Mutating a nanobody against an ABM domain-containing protein

The target, an ABM domain-containing protein from Actinomycetes: MTAIRSHHYRVSPEKFDEFSTRRAAVIDAVRAKHPALTATRLARLEDGSYSDVWVWESAEQMGAALADLPNTPEAFAAMSMADGNVALNGTVLQER

The starting binder, a nanobody: EVQLVESGGGLVQAGGSLRLSCVASGIDFSNTAFAWYRQPPGNERDWVATINGDKTNYADSVKGRFTVSRDNAKNTLYLQMNSLEPEDTATYYCWDLLDGIWGQGTLVTVSS

Predicted complex (target, then binder):
């Protein structure tokens, strides 16, 4: 079943362009090793914070990618720019 | 509730040593990976070290001087810092990969 990991965080406005570049590098590095990452969506919310949803083919493949994340230095570089991170895993129940 | 609390920071002379601790609560400590980051005054947060099970990795600037370790029985993460330099002055944070949670930080000041 399709799985998601939903992050909510803040990035200072003057640093967002650099953050966006680092985030793209994370996606590329993760997909190279874990092609089950099918989509990502980064949205700015009305309070200036960000919603970042990553979509995976299954919870098992998502779990494997999360376990491998410490071996992905791009992820740590991107996370250094984000504050107030809250993360939740979920299962897609419906898509219309 | 997941919490990470750092301690062990302080003022130390160059060449000295400190051991930082990070006590975790509300998590499955043995089944997550941890990292240490540091934020020098007026600068961005920089990655320092990662621990996942037995596997550790270090930033080039700290290799050979810093050692990360953990005690699963005490839910505690450690950073042993040796041969400290003024450039190591920063607030040090522990970070939990699965929950994405930061501690409040502990200040290390290295004087010449």
């Amino acid at each position: 079943m399709t799985a998601i990991r939903s992050h909510h965080y803040r990035v200072s406005p003057e640093k967002f362009d650099e953050f966006s570049t680092r985030r793209a590098a994370v996606i590329d590095a993760v997909r190279a090793k874990h092609p089950a990452l099918t989509a990502t969506r980064l949205a700015r919310l009305e309070d200036g914070s960000y919603s970042d949803v990553w979509v995976w083919e299954s919870a098992e493949q998502m779990g494997a990618a999360l376990a491998d994340l410490p071996n992905t230095p791009e992820a740590f570089a991107a996370m250094s720019m984000a504050d107030g991170n809250v993360a939740l895993n979920g299962t897609v129940l419906q898509e219309r | 509730e997941v919490q990470l609390v750092e301690s062990g920071g302080g003022l130390v002379q160059a060449g000295g040593s400190l051991r930082l601790s990070c006590v975790a609560s509300g998590i499955d400590f043995s089944n997550t990976a941890f990292a240490w980051y540091r934020q020098p005054p007026g600068n961005e947060r920089d990655w320092v070290a990662t621990i996942n099970g037995d596997k550790t990795n270090y930033a080039d600037s700290v290799k050979g001087r810093f050692t990360v370790s953990r005690d699963n029985a005490k839910n505690t993460l450690y950073l042993q810092m040796n041969s400290l330099e003024p450039e190591d002055t920063a607030t040090y944070y522990c970070w939990d990969l699965l929950d994405g949670i930061w501690g409040q930080g502990t200040l290390v000041t290295v004087s010449s």

At the starting site, the nanobody's framework and CDR loops gather around target Phe76, in a helix, and Pro70, in a loop. CDR3 also reaches target Arg5 on a strand, while framework residues form salt bridges with target Lys15 and Asp83. All structures and binding outcomes here are computer predictions, not measurements.

Residues are numbered sequentially along each chain, not by an antibody scheme. Every mutation is in the binder, and each mutant is compared with its parent, the best design so far.

1. Q: Lys55 in CDR2 only grazes target Asn71. What follows from changing lysine 55 to glutamine? A: Predicted binding is about the same, and the parent stays. Glutamine also just brushes Asn71, suggesting that the charge matters little at this edge.

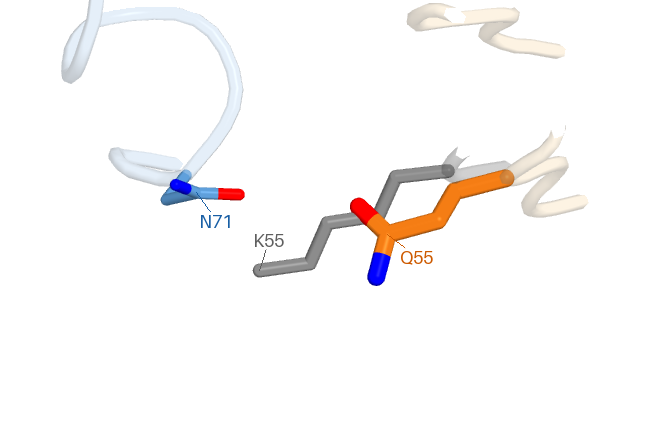
Lysine 55 to glutamine, with the old side chain in gray, the new one in orange and target Asn71 in blue. Throughout, dashed lines are the polar contacts of just the one model drawn; some don't hold up in repeat predictions, and the text doesn't count them.

2. Q: In CDR2, Asn52 rests on target Pro70, while Asn57 skims Pro70 and Asn71. What if we change asparagine 52 to valine and asparagine 57 to tyrosine? A: Predicted affinity decreases, so neither is kept. The new side chains cannot be placed reliably, and the pair leaves open which is responsible.

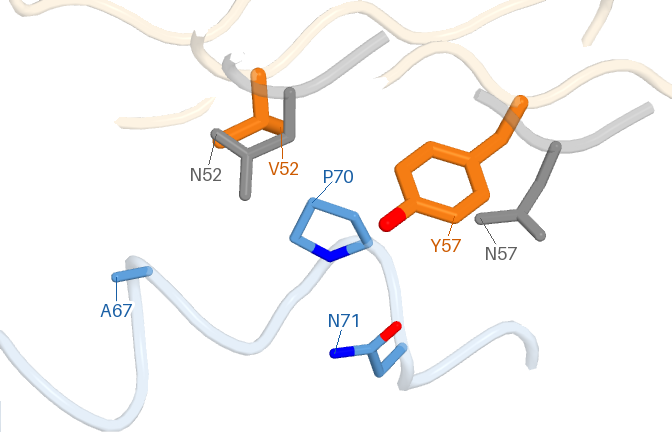
Asparagine 52 to valine and asparagine 57 to tyrosine, with target Ala67, Pro70 and Asn71.

3. Q: Ala33 in CDR1 also lies against target Pro70. How does alanine 33 to aspartate fare? A: Predicted binding is weaker, and alanine stays. The mutant's pose is uncertain, but a larger, charged group plausibly suits the nonpolar proline ring poorly.

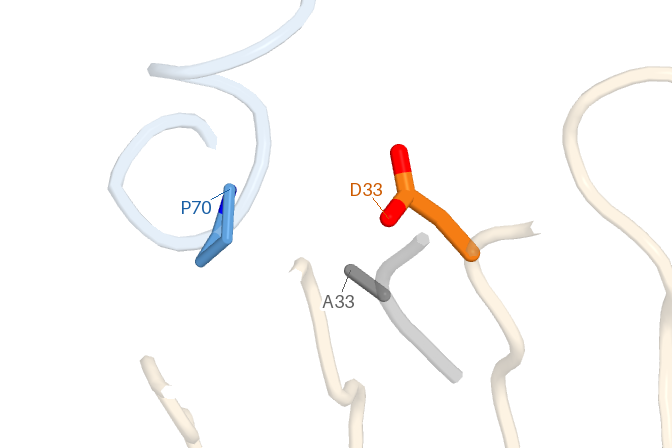
Alanine 33 to aspartate, beside target Pro70.

4. Q: Ala35 in CDR1 touches target Phe76. What does alanine 35 to threonine do? A: Predicted affinity is essentially unchanged, and the parent is retained. Threonine has no dependable placement, so contacts cannot explain the tolerance.

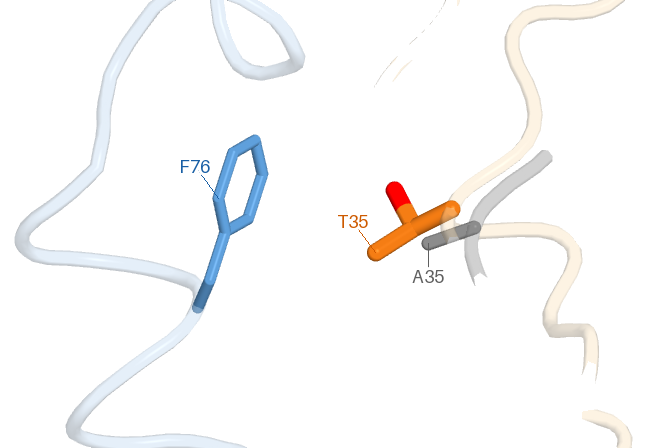
Alanine 35 to threonine, beside target Phe76.

5. Q: Leu98 in CDR3 makes a backbone hydrogen bond to target Arg5. What about leucine 98 to phenylalanine? A: The mutant has weaker predicted binding and is dropped. Its contacts are unresolved, though a rigid ring may be harder to accommodate here than an aliphatic chain.

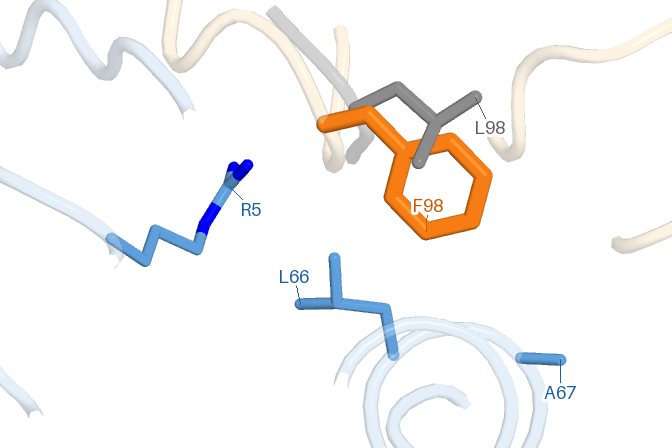
Leucine 98 to phenylalanine, with target Arg5, Leu66 and Ala67.

6. Q: Leu97 sits against target Leu69 and Pro70, next to Leu98's bond with target Arg5. Suppose we combine leucine 97 to phenylalanine with leucine 98 to methionine? A: Predicted affinity increases, and this becomes the parent. Phe97 meets target Pro70, Phe76 and Met79, and both new residues make backbone hydrogen bonds to Arg5, although binder Trp95 loses contact with Phe76. The ring may cover this hydrophobic patch more fully, but neither mutation can be credited alone.

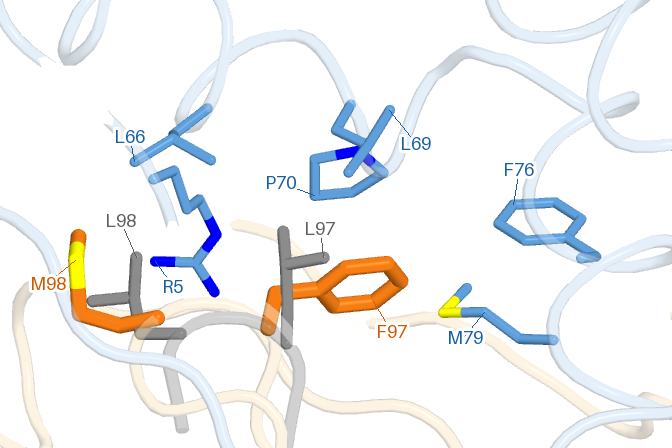
Leucine 97 to phenylalanine and leucine 98 to methionine, with target Arg5, Pro70, Phe76 and Met79.

7. Q: Asn52 now hydrogen-bonds to the backbone of target Ala67 as well as touching Pro70, and Lys55 still grazes target Asn71. What happens with asparagine 52 to arginine plus lysine 55 to phenylalanine? A: Predicted binding is much weaker, and both are discarded. No trustworthy pose emerges. Arginine may crowd the target loop, though phenylalanine could also contribute.

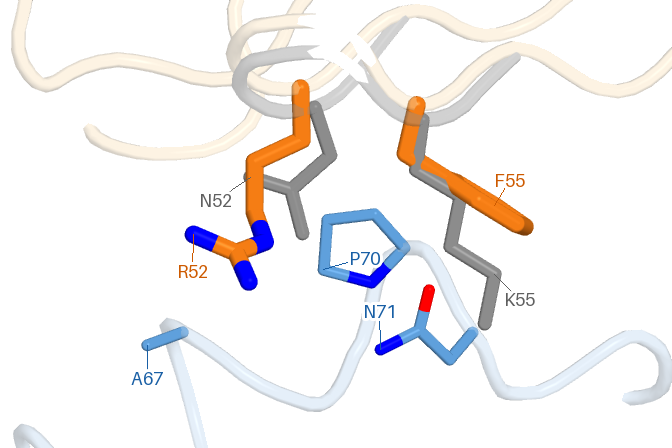
Asparagine 52 to arginine and lysine 55 to phenylalanine, overlaid on the parent's pose with target Ala67, Pro70 and Asn71.

8. Q: Gly100 in CDR3 scarcely reaches target Arg5, Asn85 and Ala87. What comes of glycine 100 to alanine? A: Predicted binding is stronger, and the mutation is carried forward. Ala100 settles against target His7. Elsewhere, binder Trp95 gains contact with target Asn85 and binder Met98 with target Leu66, while binder Trp102 hydrogen-bonds to the backbone of target Ala82. The methyl group probably fills a small gap and may steady the loop.

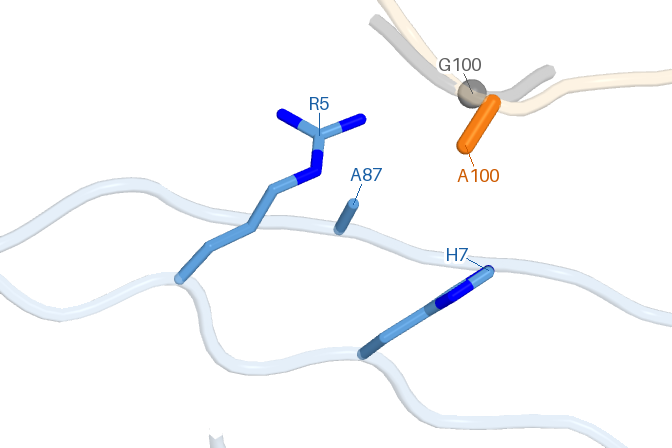
Glycine 100 to alanine, with target Arg5, His7 and Ala87.

9. Q: In this parent, Phe97 contacts target Leu69, Pro70 and Phe76. How does phenylalanine 97 to tyrosine compare? A: Predicted affinity decreases, so phenylalanine stays. Tyrosine keeps Pro70 and Phe76 but loses Leu69, even as binder Asn52 regains its bond to target Ala67. The added hydroxyl may be unwelcome among nonpolar neighbours.

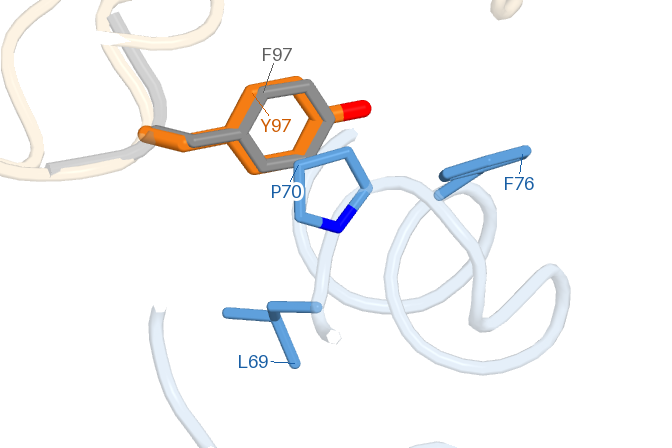
Phenylalanine 97 to tyrosine, with target Leu69, Pro70 and Phe76.

10. Q: Against those same target residues, what does phenylalanine 97 to methionine give? A: A large decrease in predicted affinity rules it out. The geometry is uncertain, but a flexible chain may be a poor substitute for a broad, flat ring.

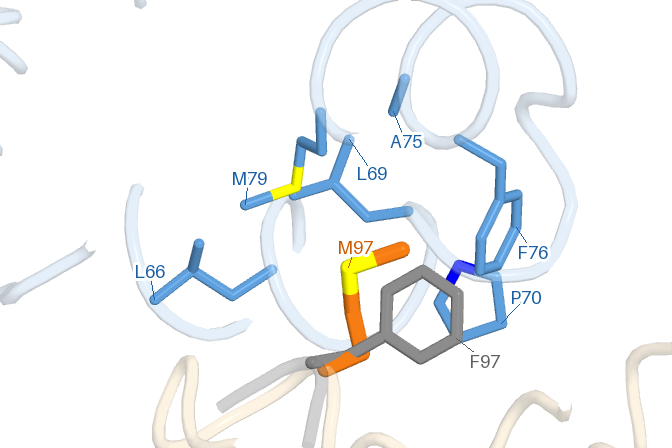
Phenylalanine 97 to methionine, with target Leu69, Pro70, Phe76 and Met79.

11. Q: The parent's Asn52 leans on target Pro70. What is the effect of asparagine 52 to tryptophan? A: Predicted binding is far weaker, and the parent stands. The indole cannot be located with confidence, and it may be too bulky to lie beside the target loop.

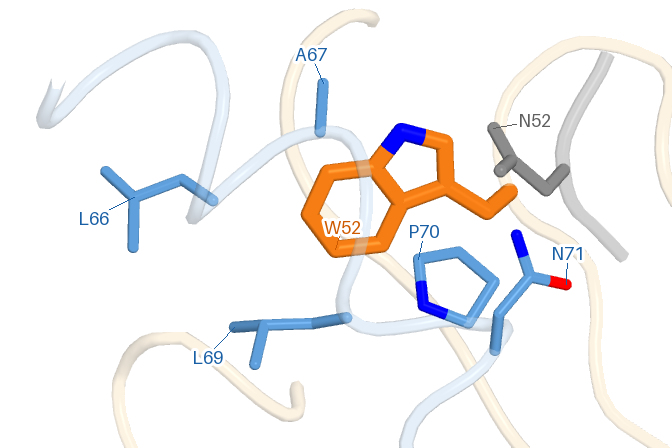
Asparagine 52 to tryptophan, with target Ala67, Pro70 and Asn71.

12. Q: Met98 bonds through its backbone to target Arg5 and touches Leu66, while Ala100 touches target His7. What if we pair methionine 98 to tyrosine with alanine 100 to glutamine? A: Predicted affinity decreases sharply, and neither is adopted. Tyr98 loses the Arg5 bond and only skims target Leu66, Ala67 and Pro70. Gln100 hydrogen-bonds to target Asn85, but binder Trp95 loses that neighbour, and contacts shift beyond CDR3 too. The larger residues may unseat the loop, though their effects cannot be separated.

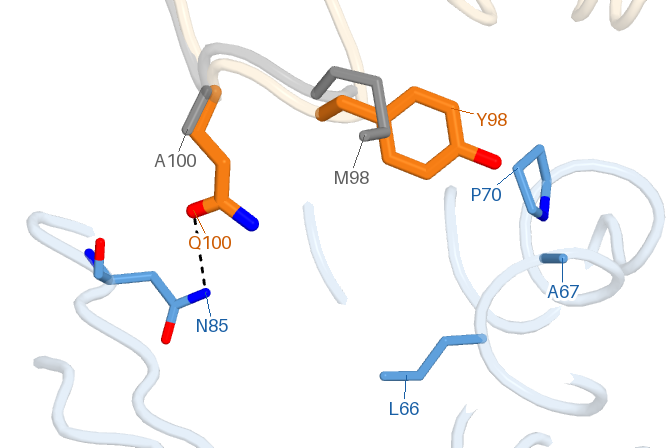
Methionine 98 to tyrosine and alanine 100 to glutamine, with the parent overlaid on the new pose beside target Leu66, Ala67, Pro70 and Asn85.

13. Q: Returning to Asn52 on target Pro70, what does asparagine 52 to valine do alone? A: It makes predicted binding much weaker and is set aside. No reliable contacts are available. Since valine is close to asparagine in size, polarity or shape probably matters here, beyond bulk.

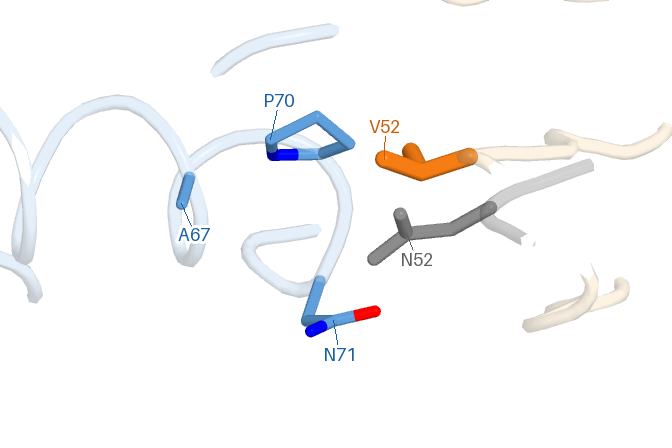
Asparagine 52 to valine, with target Ala67, Pro70 and Asn71.

14. Q: Ala33 still rests against target Pro70. How about alanine 33 to tryptophan? A: Predicted affinity decreases greatly, leaving the parent in place. The pose is unclear, but this result and the aspartate mutant together suggest there is little spare room.

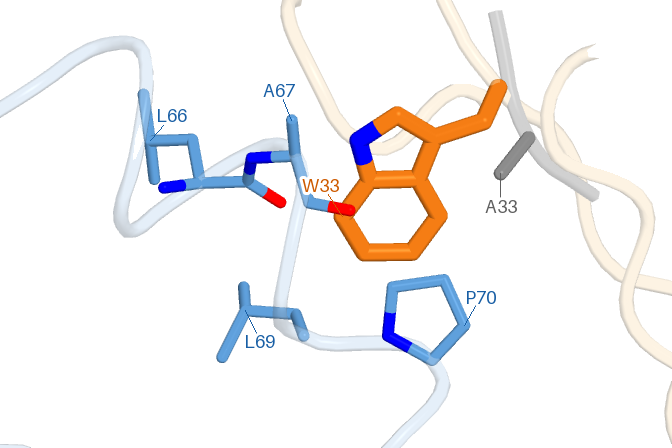
Alanine 33 to tryptophan, with target Leu66, Ala67, Leu69 and Pro70.

15. Q: At Asn52's contact with target Pro70, what results from asparagine 52 to leucine? A: Binding is predicted to be far weaker, so asparagine remains. Leucine's placement is unresolved. It resembles asparagine in shape but lacks the amide, which points to a role for hydrogen bonding.

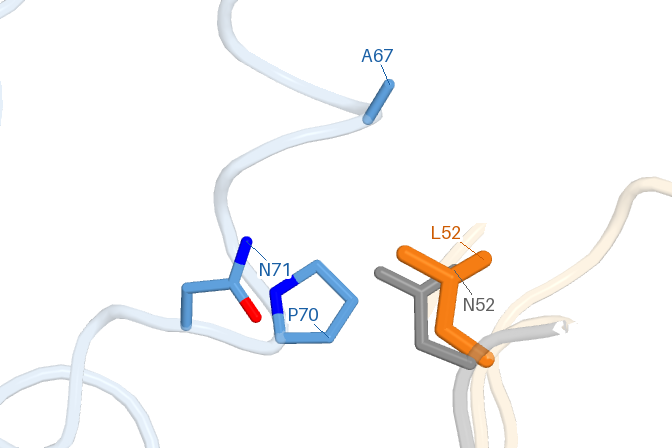
Asparagine 52 to leucine, overlaid on the parent's pose with target Ala67, Pro70 and Asn71.

16. Q: With Ala33 touching target Pro70, how does alanine 33 to glycine fare? A: Predicted affinity increases, giving a new parent. Gly33 hardly contacts Pro70, but binder Asn52 gains a hydrogen bond to the backbone of target Ala67, and binder Thr50 meets target Phe76. Binder Glu44 trades a salt bridge with target Arg22 for contact with Lys15. Removing the methyl may let neighbouring residues seat better.

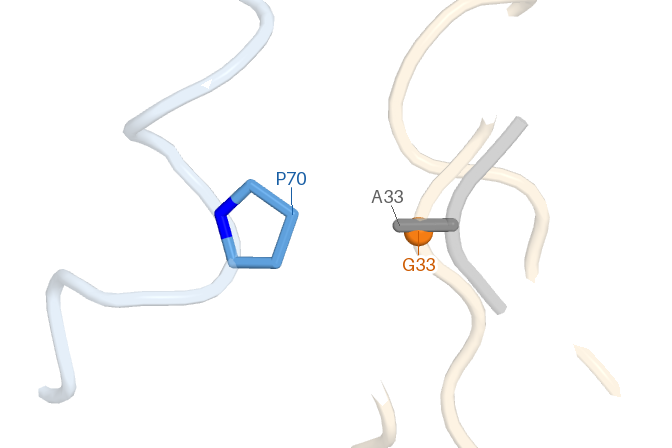
Alanine 33 to glycine, beside target Pro70.

17. Q: Ala100 lies against target His7. What happens with alanine 100 to glutamate? A: Predicted binding is weaker, and alanine is kept. Glutamate forms a salt bridge with target Arg5, hydrogen-bonds to His7 and touches Ala87, yet binder Phe97 loses its backbone bond to Arg5. That loss, and the cost of stripping water from a charge, may outweigh the gains.

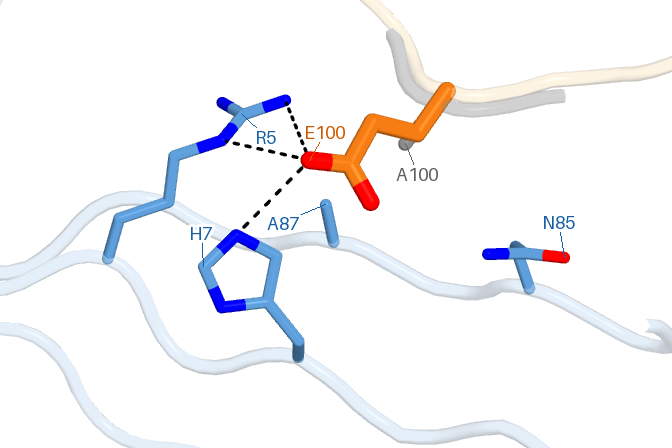
Alanine 100 to glutamate, with target Arg5, His7, Asn85 and Ala87.

18. Q: Asn52 now touches target Pro70 and hydrogen-bonds to target Asn71 and the Ala67 backbone. What does asparagine 52 to glutamate do? A: Predicted affinity decreases steeply, and the parent is retained. The mutant's pose is doubtful, but glutamate is longer and, when charged, cannot donate a side-chain hydrogen bond, so it probably cannot replace the amide.

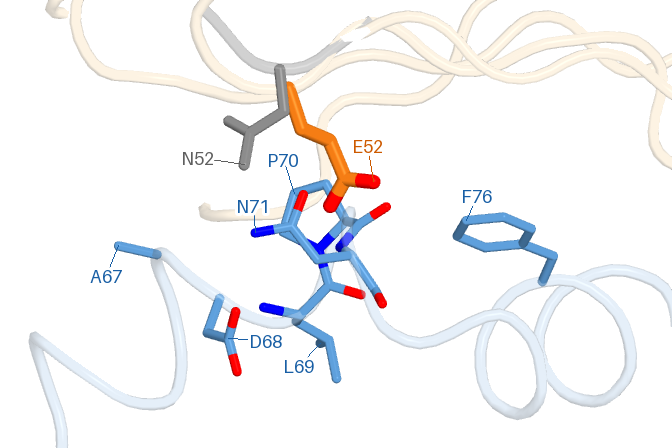
Asparagine 52 to glutamate, overlaid on the parent's pose with target Ala67, Asp68, Pro70 and Asn71.

The best design overall is mutant 16: EVQLVESGGGLVQAGGSLRLSCVASGIDFSNTGFAWYRQPPGNERDWVATINGDKTNYADSVKGRFTVSRDNAKNTLYLQMNSLEPEDTATYYCWDFMDAIWGQGTLVTVSS

It carries alanine 33 to glycine, leucine 97 to phenylalanine, leucine 98 to methionine and glycine 100 to alanine. Its predicted binding is much stronger than the starting design's, and its interface is modelled with confidence.

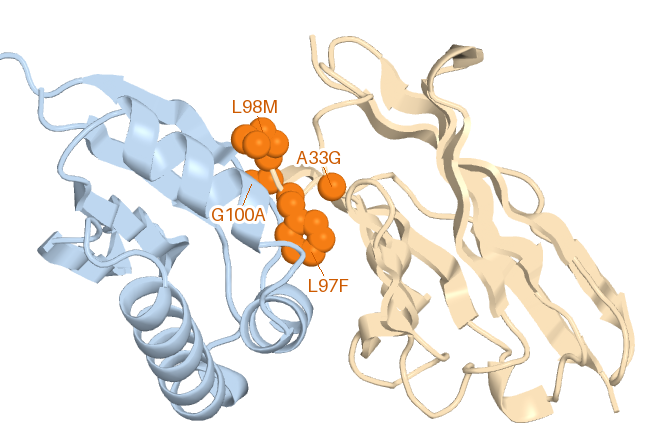
The final complex, with the target in pale blue, the binder in pale orange and side chains that differ from the start as orange spheres.

What does this target want from a binder? The predictions favor aromatic cover for its hydrophobic patch of Leu69, Pro70, Phe76 and Met79, supplied by binder Tyr37, Trp47, Trp95, Phe97 and Trp102. Binder Glu44 and Arg45 add salt bridges to target Lys15 and Asp83. Of these positions only 97 is tested, and there phenylalanine is preferred to tyrosine or methionine.

Beside target Pro70, the predictions favor glycine at binder position 33 and asparagine at 52, whose compact amide can hydrogen-bond to the target. In CDR3, they favor backbone bonds from positions 97 and 98 to target Arg5, a flexible nonpolar residue such as methionine at 98, and a small alanine at 100 against target His7. They disfavor bulk or negative charge at 33, every replacement tried at 52, aromatic rings at 98, and glutamate at 100, despite its extra contacts.